Side chains at the interface of a minibinder and AtoS

The site on AtoS, a sensory histidine kinase from Gammaproteobacteria, posed a problem of mixed chemistry. Its strands displayed hydrocarbon side chains next to hydroxyl groups, and the surrounding loops added charges and aromatic rings. A binder covering such a surface has to displace water from the greasy parts while leaving the polar groups with partners.

The target had this sequence: MAVIAIDRQGDVTTMNPAAEVITGYQRHELVGQPYSMLFDNTQFYSPVLDTLEHGTEHVALEISFPGRDRTIELSVTTSRIHNTHGEMIGALVIFSDLTARKRNPAPHGASRNASPHWVS

The starting design, a minibinder of 71 residues, had this one: MKKLAVVKFYDSYAVFLLELDEDGNILSAKFVAIIDGNKLYVLSPLTEEQLQEIIKFARENGIDIIEIKYN

Predicted starting complex, target first:
Amino acid sequence: MAVIAIDRQGDVTTMNPAAEVITGYQRHELVGQPYSMLFDNTQFYSPVLDTLEHGTEHVALEISFPGRDRTIELSVTTSRIHNTHGEMIGALVIFSDLTARKRNPAPHGASRNASPHWVS
Amino acid sequence: MKKLAVVKFYDSYAVFLLELDEDGNILSAKFVAIIDGNKLYVLSPLTEEQLQEIIKFARENGIDIIEIKYN
């Protein structure tokens, strides 16, 4: 499962290896870049902006993302990140690639080891 | 089923509790804890197993949790 974190300014602060595989971008290419410019090419950037501006949590929202090499169908979940004082400091974007899944997907060996942020 | 997602954010880690269905689809995602320095800030009730998983993850990433704070 892929993860991208975004600050209040809309800039990418980190991404995990699964996000690199799915998007075709490496962490060093995206960190410090505006999230809206990267996802804005898809016409579906507004779920992330909505989370940042209004705190709306999206769960398993299906979008098309124009990745570096091909269009990718994503399931996207968004939620705000707060600091220890309760202030909103950014948002989490969790996504998975629906293109590799059928209607009833089984675990695929090619990507199951690419989730370094999961506490098994 | 429930799984924890731990994501670095600047100098802290944000911890989310995910609910997944049997096919691995996300049913919910909840912000439940923050790791900041050597402290774990618990924002929502966690099971003992979930707490130990967070502590184990922190240790694997070079962080020894020495204090757990509850809101």

Each mutant carried a single replacement, made on the best design so far and compared with it. All the structures and binding effects here were inferred by computation, and none was observed in an experiment.

With L18R, the first mutant was predicted to bind the target more loosely than the start. Leu18, on the binder's second strand, had rested against Ile94 and Trp118 of the target. The arginine version could not be placed reliably, so its contacts were unknown, but a charge would plausibly be unwelcome between those hydrophobic side chains. Leucine stayed.

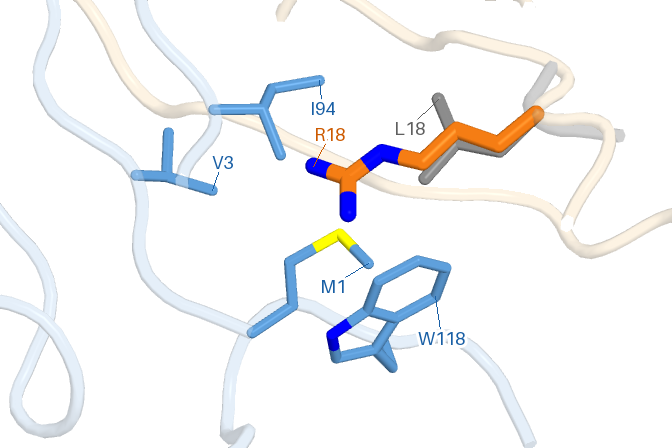
L18R laid onto the earlier design's pose, with the old side chain in gray, the new one in orange, and target residues Met1, Val3, Ile94 and Trp118 in blue. Throughout, dashed lines are the polar contacts of just the one model drawn; the description keeps to bonds found in a majority of the models.

Relative to the start, A29V was expected to bind far better. Ala29, on the binder's third strand, had only grazed the target's Glu57 and Thr77, whereas valine settled against Thr77 and Ser79. Its extra methyl groups probably filled a gap over these small residues, since even a polar surface offers carbon to lean on. Valine also suits strands well. A29V was carried forward.

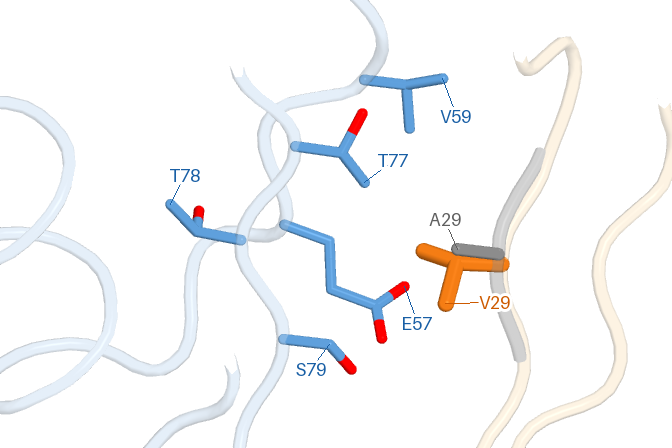
A29V with target residues Glu57, Val59, Thr77, Thr78 and Ser79.

Against the best design so far, A5L was predicted to make a far better binder. On the binder's first strand, Ala5 had scarcely reached the target's Trp118. Leucine met Trp118 fully, along with Val3, Leu92 and Ile94. The binder's Val7 lost contact with the target's Val3, and its Lys8 lost a backbone hydrogen bond to Thr14, but burying more hydrophobic surface apparently outweighed those losses. A5L joined A29V.

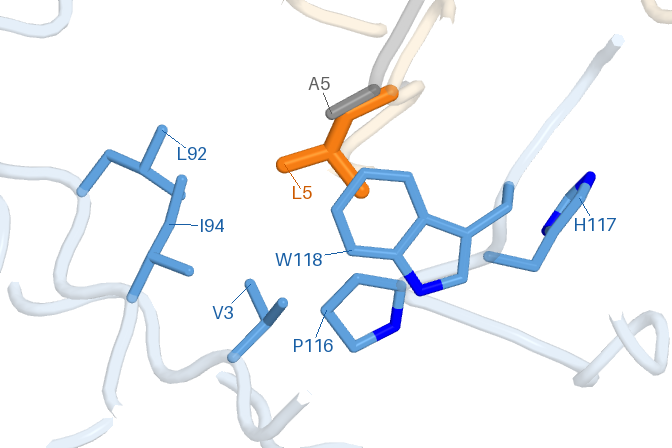
A5L among target residues Val3, Leu92, Ile94 and Trp118.

With D36L, the modelled binding was far looser. Both aspartate and leucine, at this position on the binder's third strand, merely brushed the target's Thr84. The binder shifted as a whole, however, and its Val29 came away from the target's Ser79. Aspartate may have supported the local shape that seated this strand, although its direct contacts did not explain so large an effect. Aspartate was kept.

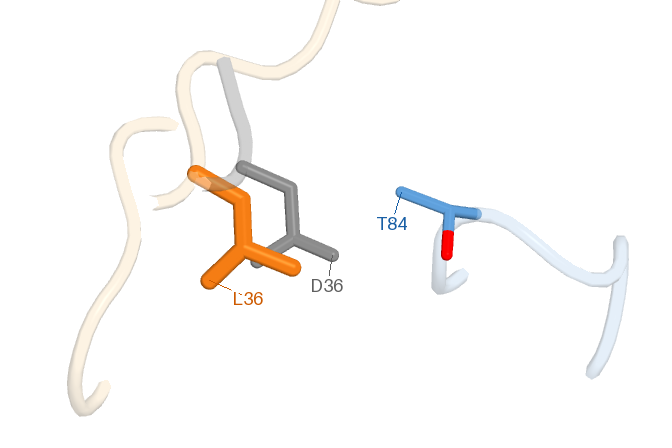
D36L beside the target's Thr84.

Relative to the best design so far, Y41Q was computed to bind about the same. On the binder's fourth strand, glutamine lay against the target's Thr84 just as tyrosine had, suggesting that this contact needed no ring. The binder's Leu43 and Glu53 picked up contacts with the target's His82 and Val119, respectively, to no clear benefit. The replacement was set aside.

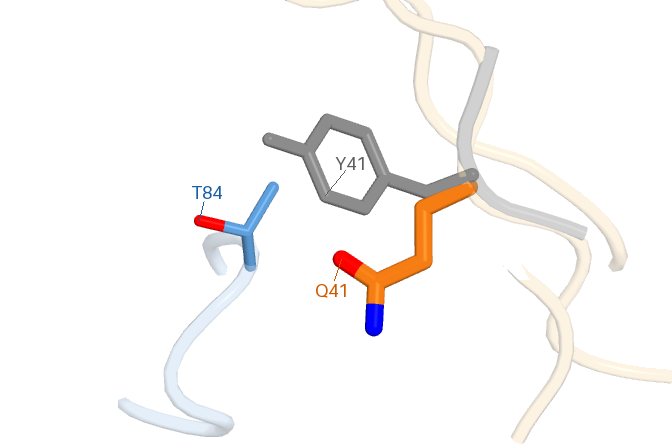
Y41Q beside the target's Thr84.

D23E was predicted to leave binding essentially unchanged. Asp23, in a binder loop, had only glancing contact with the target's Arg101. Glutamate carried the same charge one carbon farther out, yet engaged the arginine no more closely. The binder's Glu53 again gained contact with the target's Val119, and aspartate stayed.

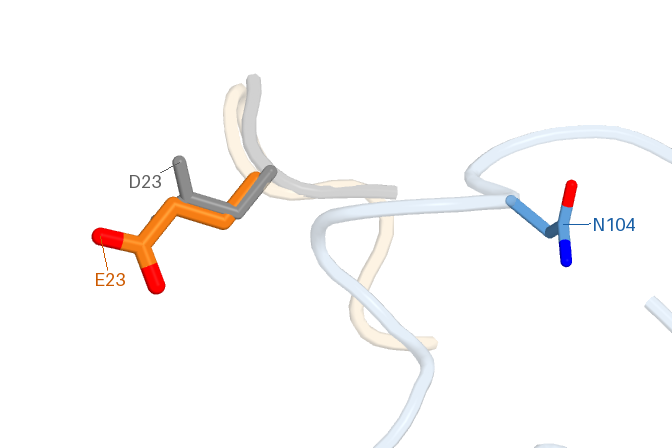
D23E with the target's Asn104.

With F31Q, the binder was predicted to hold the target more tightly. Phe31, on its third strand, had leaned on the target's Ile81 and His82. Glutamine gave up Ile81, stayed against His82 and formed a hydrogen bond to that histidine's backbone. An amide able to pair with the main chain seemed to suit this spot better than a nonpolar ring. F31Q was carried forward with A29V and A5L.

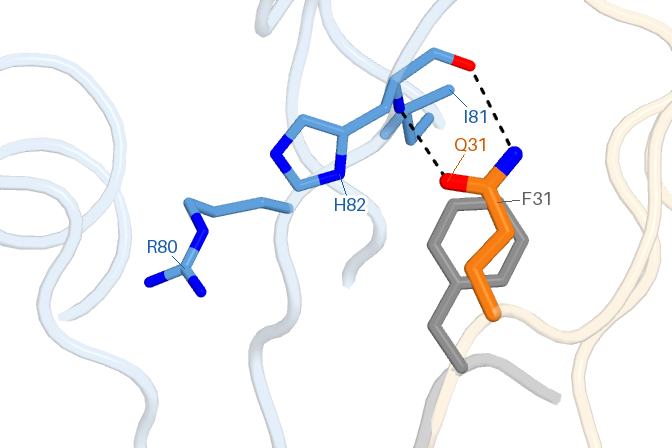
F31Q alongside target residues Arg80, Ile81 and His82.

Relative to this triple mutant, V6P was expected to bind about the same. Val6, on the binder's first strand, had skimmed the target's His117, Trp118 and Val119, and proline made no lasting contact. The binder's Val7 regained the target's Val3 and its Lys8 regained the backbone bond to Thr14, while its Leu5 lost Leu92. Proline often disrupts strands, but these changes may have balanced out. Valine was retained.

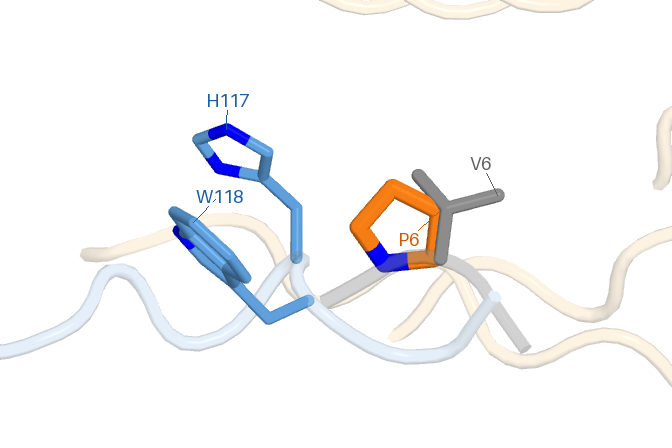
V6P near target residues His117 and Trp118.

Against the best design so far, I34K was predicted to make a far poorer binder. On the binder's third strand, lysine touched the same target residues as isoleucine, Asn83 and Thr84. Elsewhere the binder's Gln31 gained a hydrogen bond to the target's His82, and its Leu5 lost Leu92. These contacts hardly accounted for the size of the drop. Perhaps a flexible, charged chain paid a price for shedding water where a branched hydrocarbon had fitted comfortably. Isoleucine stayed.

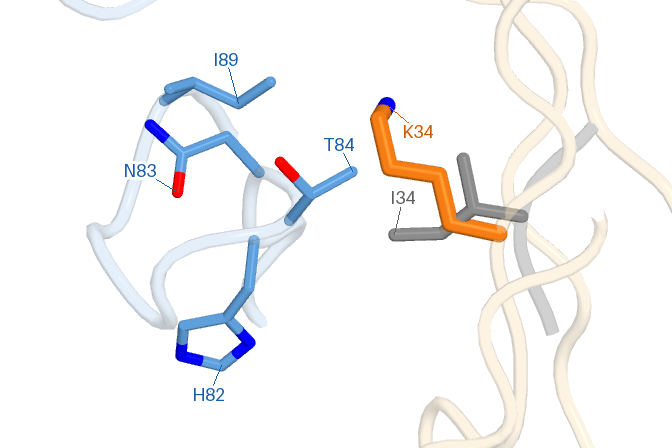
I34K with target residues His82, Asn83, Thr84 and Ile89.

When D23E came up again, now with F31Q present, predicted binding matched that of the best design so far. In this background the binder's Asp23 had a backbone hydrogen bond with the target's Arg101, which glutamate only brushed. The binder's Met1 and Lys3 reached the target's Ala114, and Lys3 hydrogen-bonded to His117, possibly in compensation. The replacement was not kept.

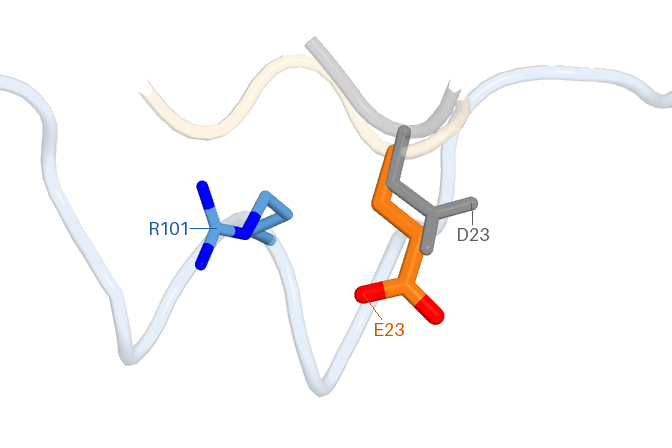
D23E beside the target's Arg101.

Relative to the best design so far, I26V was computed to bind about equally well. Ile26, in a binder loop, had covered the target's Met1, Thr77 and Ile94. Valine, shorter by one carbon, let go of Ile94, while the binder's Lys3 and Val6 gained the target's Trp118 and Val119, respectively. A smaller branched hydrocarbon appeared sufficient, but isoleucine remained.

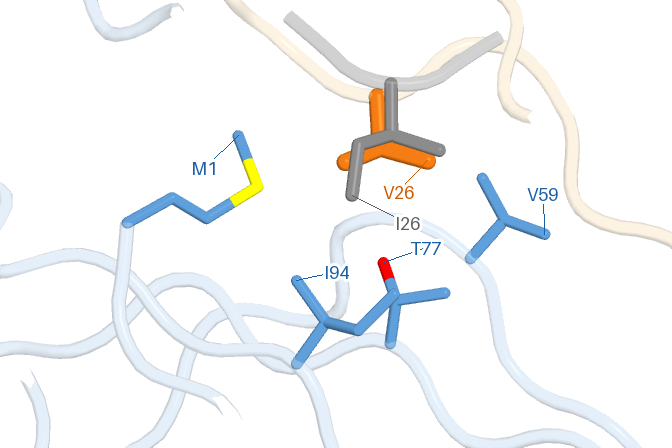
I26V among target residues Met1, Val59, Thr77 and Ile94.

N25D was predicted to leave the binder neither better nor worse. Asn25, in the same binder loop, had hydrogen-bonded to the target's Arg101. Aspartate could in principle have formed a salt bridge, yet it held no persistent contact with the target. The original bond was probably worth little, as is common where water competes for both partners. Asparagine stayed.

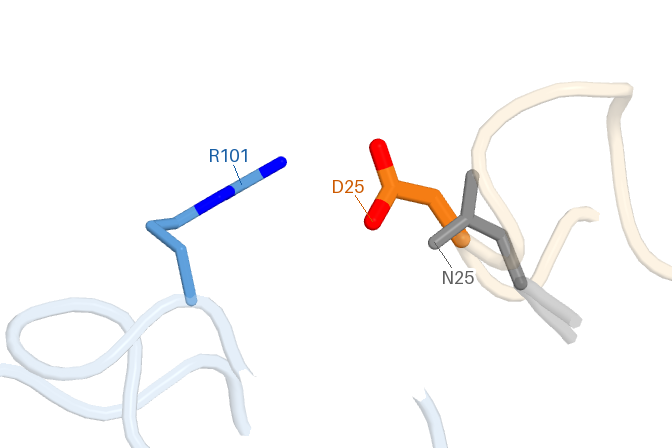
N25D beside the target's Arg101.

With L5Y, the modelled binding was much like that of the best design so far. The binder's Leu5 had nestled among the target's Val3, Leu92, Ile94 and Trp118. Tyrosine kept Val3 but otherwise lay against the target's Met1, His117 and Val119, and the binder's Lys8 recovered its backbone bond to Thr14. The larger ring seemingly traded one patch for another of similar value. Leucine was kept.

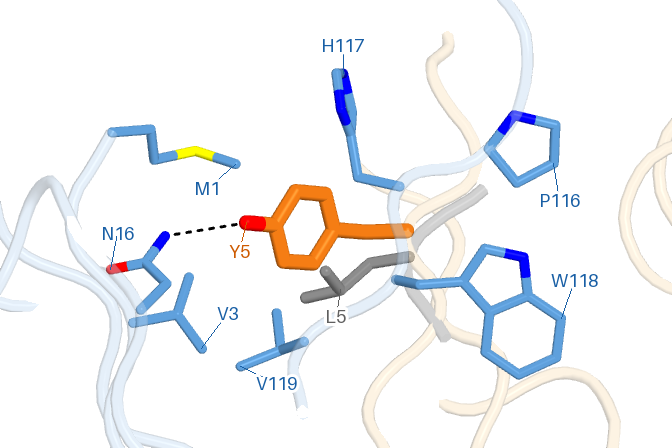
L5Y with target residues including Met1, Val3, His117, Trp118 and Val119.

Relative to the best design so far, D23N was expected to bind about the same. The neutral amide left this binder loop position only grazing the target's Arg101 and Ala106, without the backbone hydrogen bond. The binder's Met1 and Lys3 gained the target's Ala114, and Lys3 also met Ser115. The negative charge looked dispensable, though the replacement was not adopted.

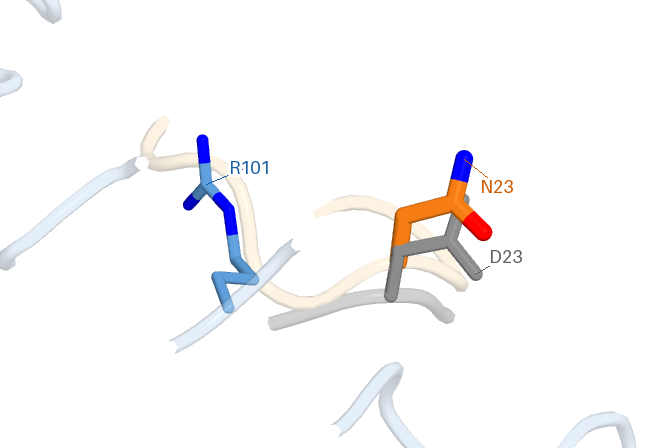
D23N beside the target's Arg101.

Against the same design, E53R was predicted to leave binding about where it was. On the binder's first helix, neither glutamate nor arginine kept a stable contact with the target, which probably explained why reversing the charge mattered so little. Glutamate stayed.

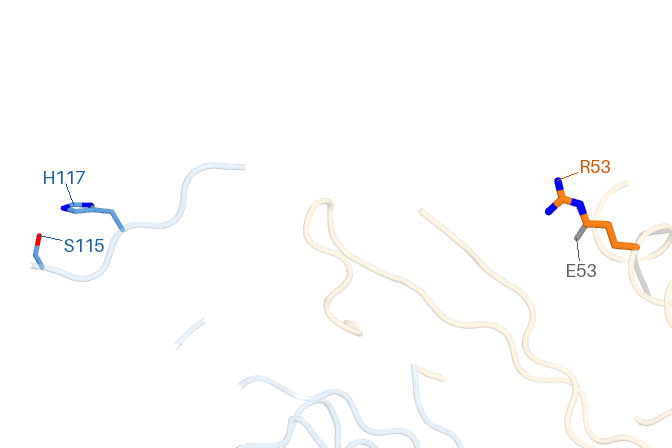
E53R with target residues Ser115 and His117.

With F9H, the binder was predicted to hold the target about as tightly as before. Phe9, on its first strand, had sat among the target's Ala5, Ile6, Asp7, Thr13, Ile81 and Ile89. Histidine lost Ala5 and Ile6, kept the rest, and hydrogen-bonded to Thr13 and the backbone of Ile89. In this partly polar pocket, the new bonds plausibly repaid the lost hydrophobic contact. Phenylalanine was retained.

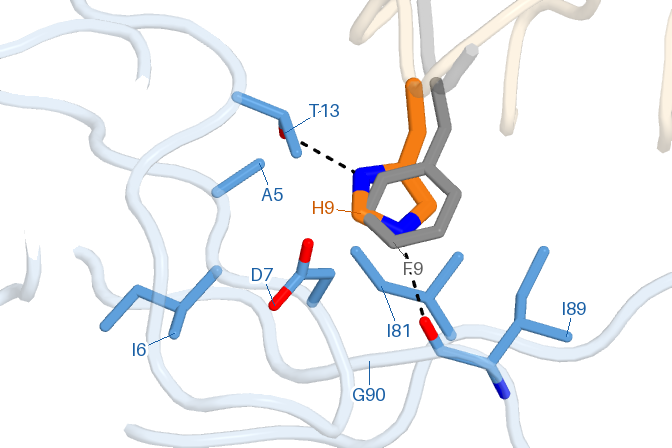
F9H among target residues Ala5, Ile6, Asp7, Thr13, Ile81 and Ile89.

Relative to the best design so far, D23G was computed to bind much the same. With the side chain removed, this binder loop position lost its backbone hydrogen bond and only skimmed the target's Arg101. The binder's Lys3 gained contacts with the target's Met1, Ala114 and Ser115. Like glutamate and asparagine, glycine suggested that little depended on this side chain. Aspartate remained.

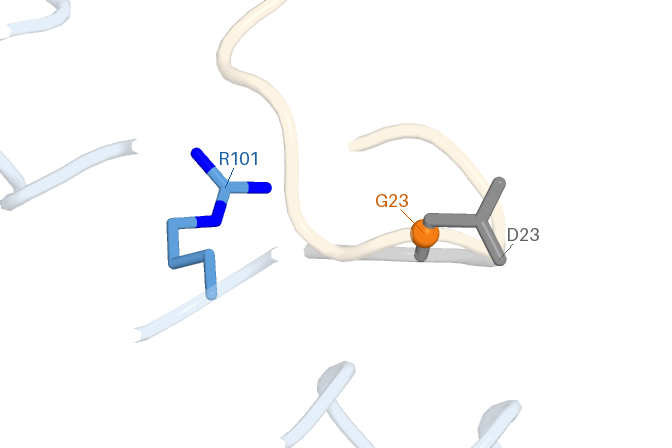
D23G beside the target's Arg101.

Against the best design so far, V6Y was predicted to give an equivalent binder. Valine on the binder's first strand had lightly touched the target's His117, Trp118 and Val119, while tyrosine found no consistent partner. The binder shifted, its Leu5 losing the target's Leu92 and its Phe57 losing His117. The contacts did not explain why those losses cost so little. Valine stayed.

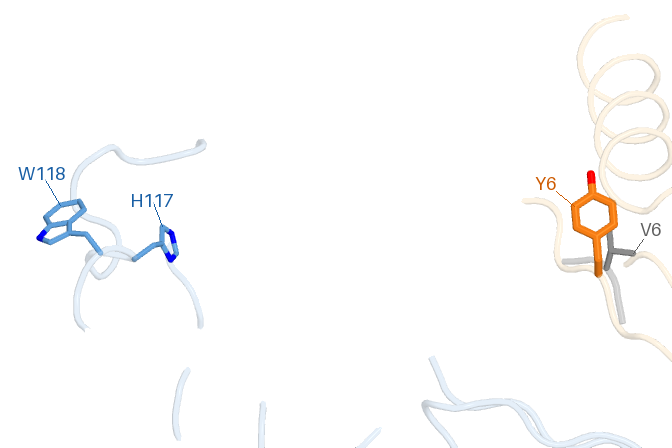
V6Y near target residues His117 and Trp118.

The best design overall therefore carried A5L, A29V and F31Q. It was predicted to bind far better than the start, and its interface was modelled with confidence.

Its sequence was: MKKLLVVKFYDSYAVFLLELDEDGNILSVKQVAIIDGNKLYVLSPLTEEQLQEIIKFARENGIDIIEIKYN

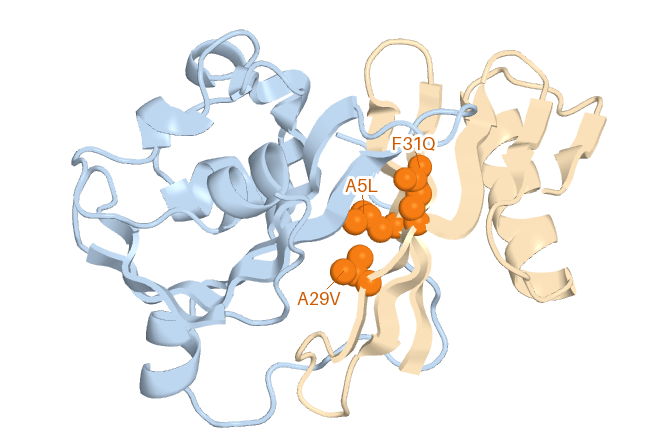
The whole final complex, with the target in pale blue, the binder in pale orange, and the side chains from A5L, A29V and F31Q as orange spheres.

What the predictions favored for this target was, first, hydrophobic cover over its Val3, Leu92, Ile94 and Trp118. The binder's Leu5 supplied it, together with Val7, Phe16, Leu18 and Ile26. Position 5 did best with a bulky side chain, tyrosine serving about as well as leucine, while position 26 accepted valine. At the pocket by the target's Asp7 and Thr13, either phenylalanine or histidine suited binder position 9, with the neighboring Tyr10 hydrogen-bonded to Asp7.

Along the binder's third strand, the predictions favored valine at 29 over the target's Thr77 and Ser79, glutamine at 31 to pair with the backbone of His82, and isoleucine at 34 against Asn83 and Thr84. They argued against arginine at binder position 18, lysine at 34 and leucine in place of Asp36, however slight that aspartate's contact looked. Binder positions 6, 23, 25, 41 and 53 tolerated the replacements tried, with little change in predicted binding.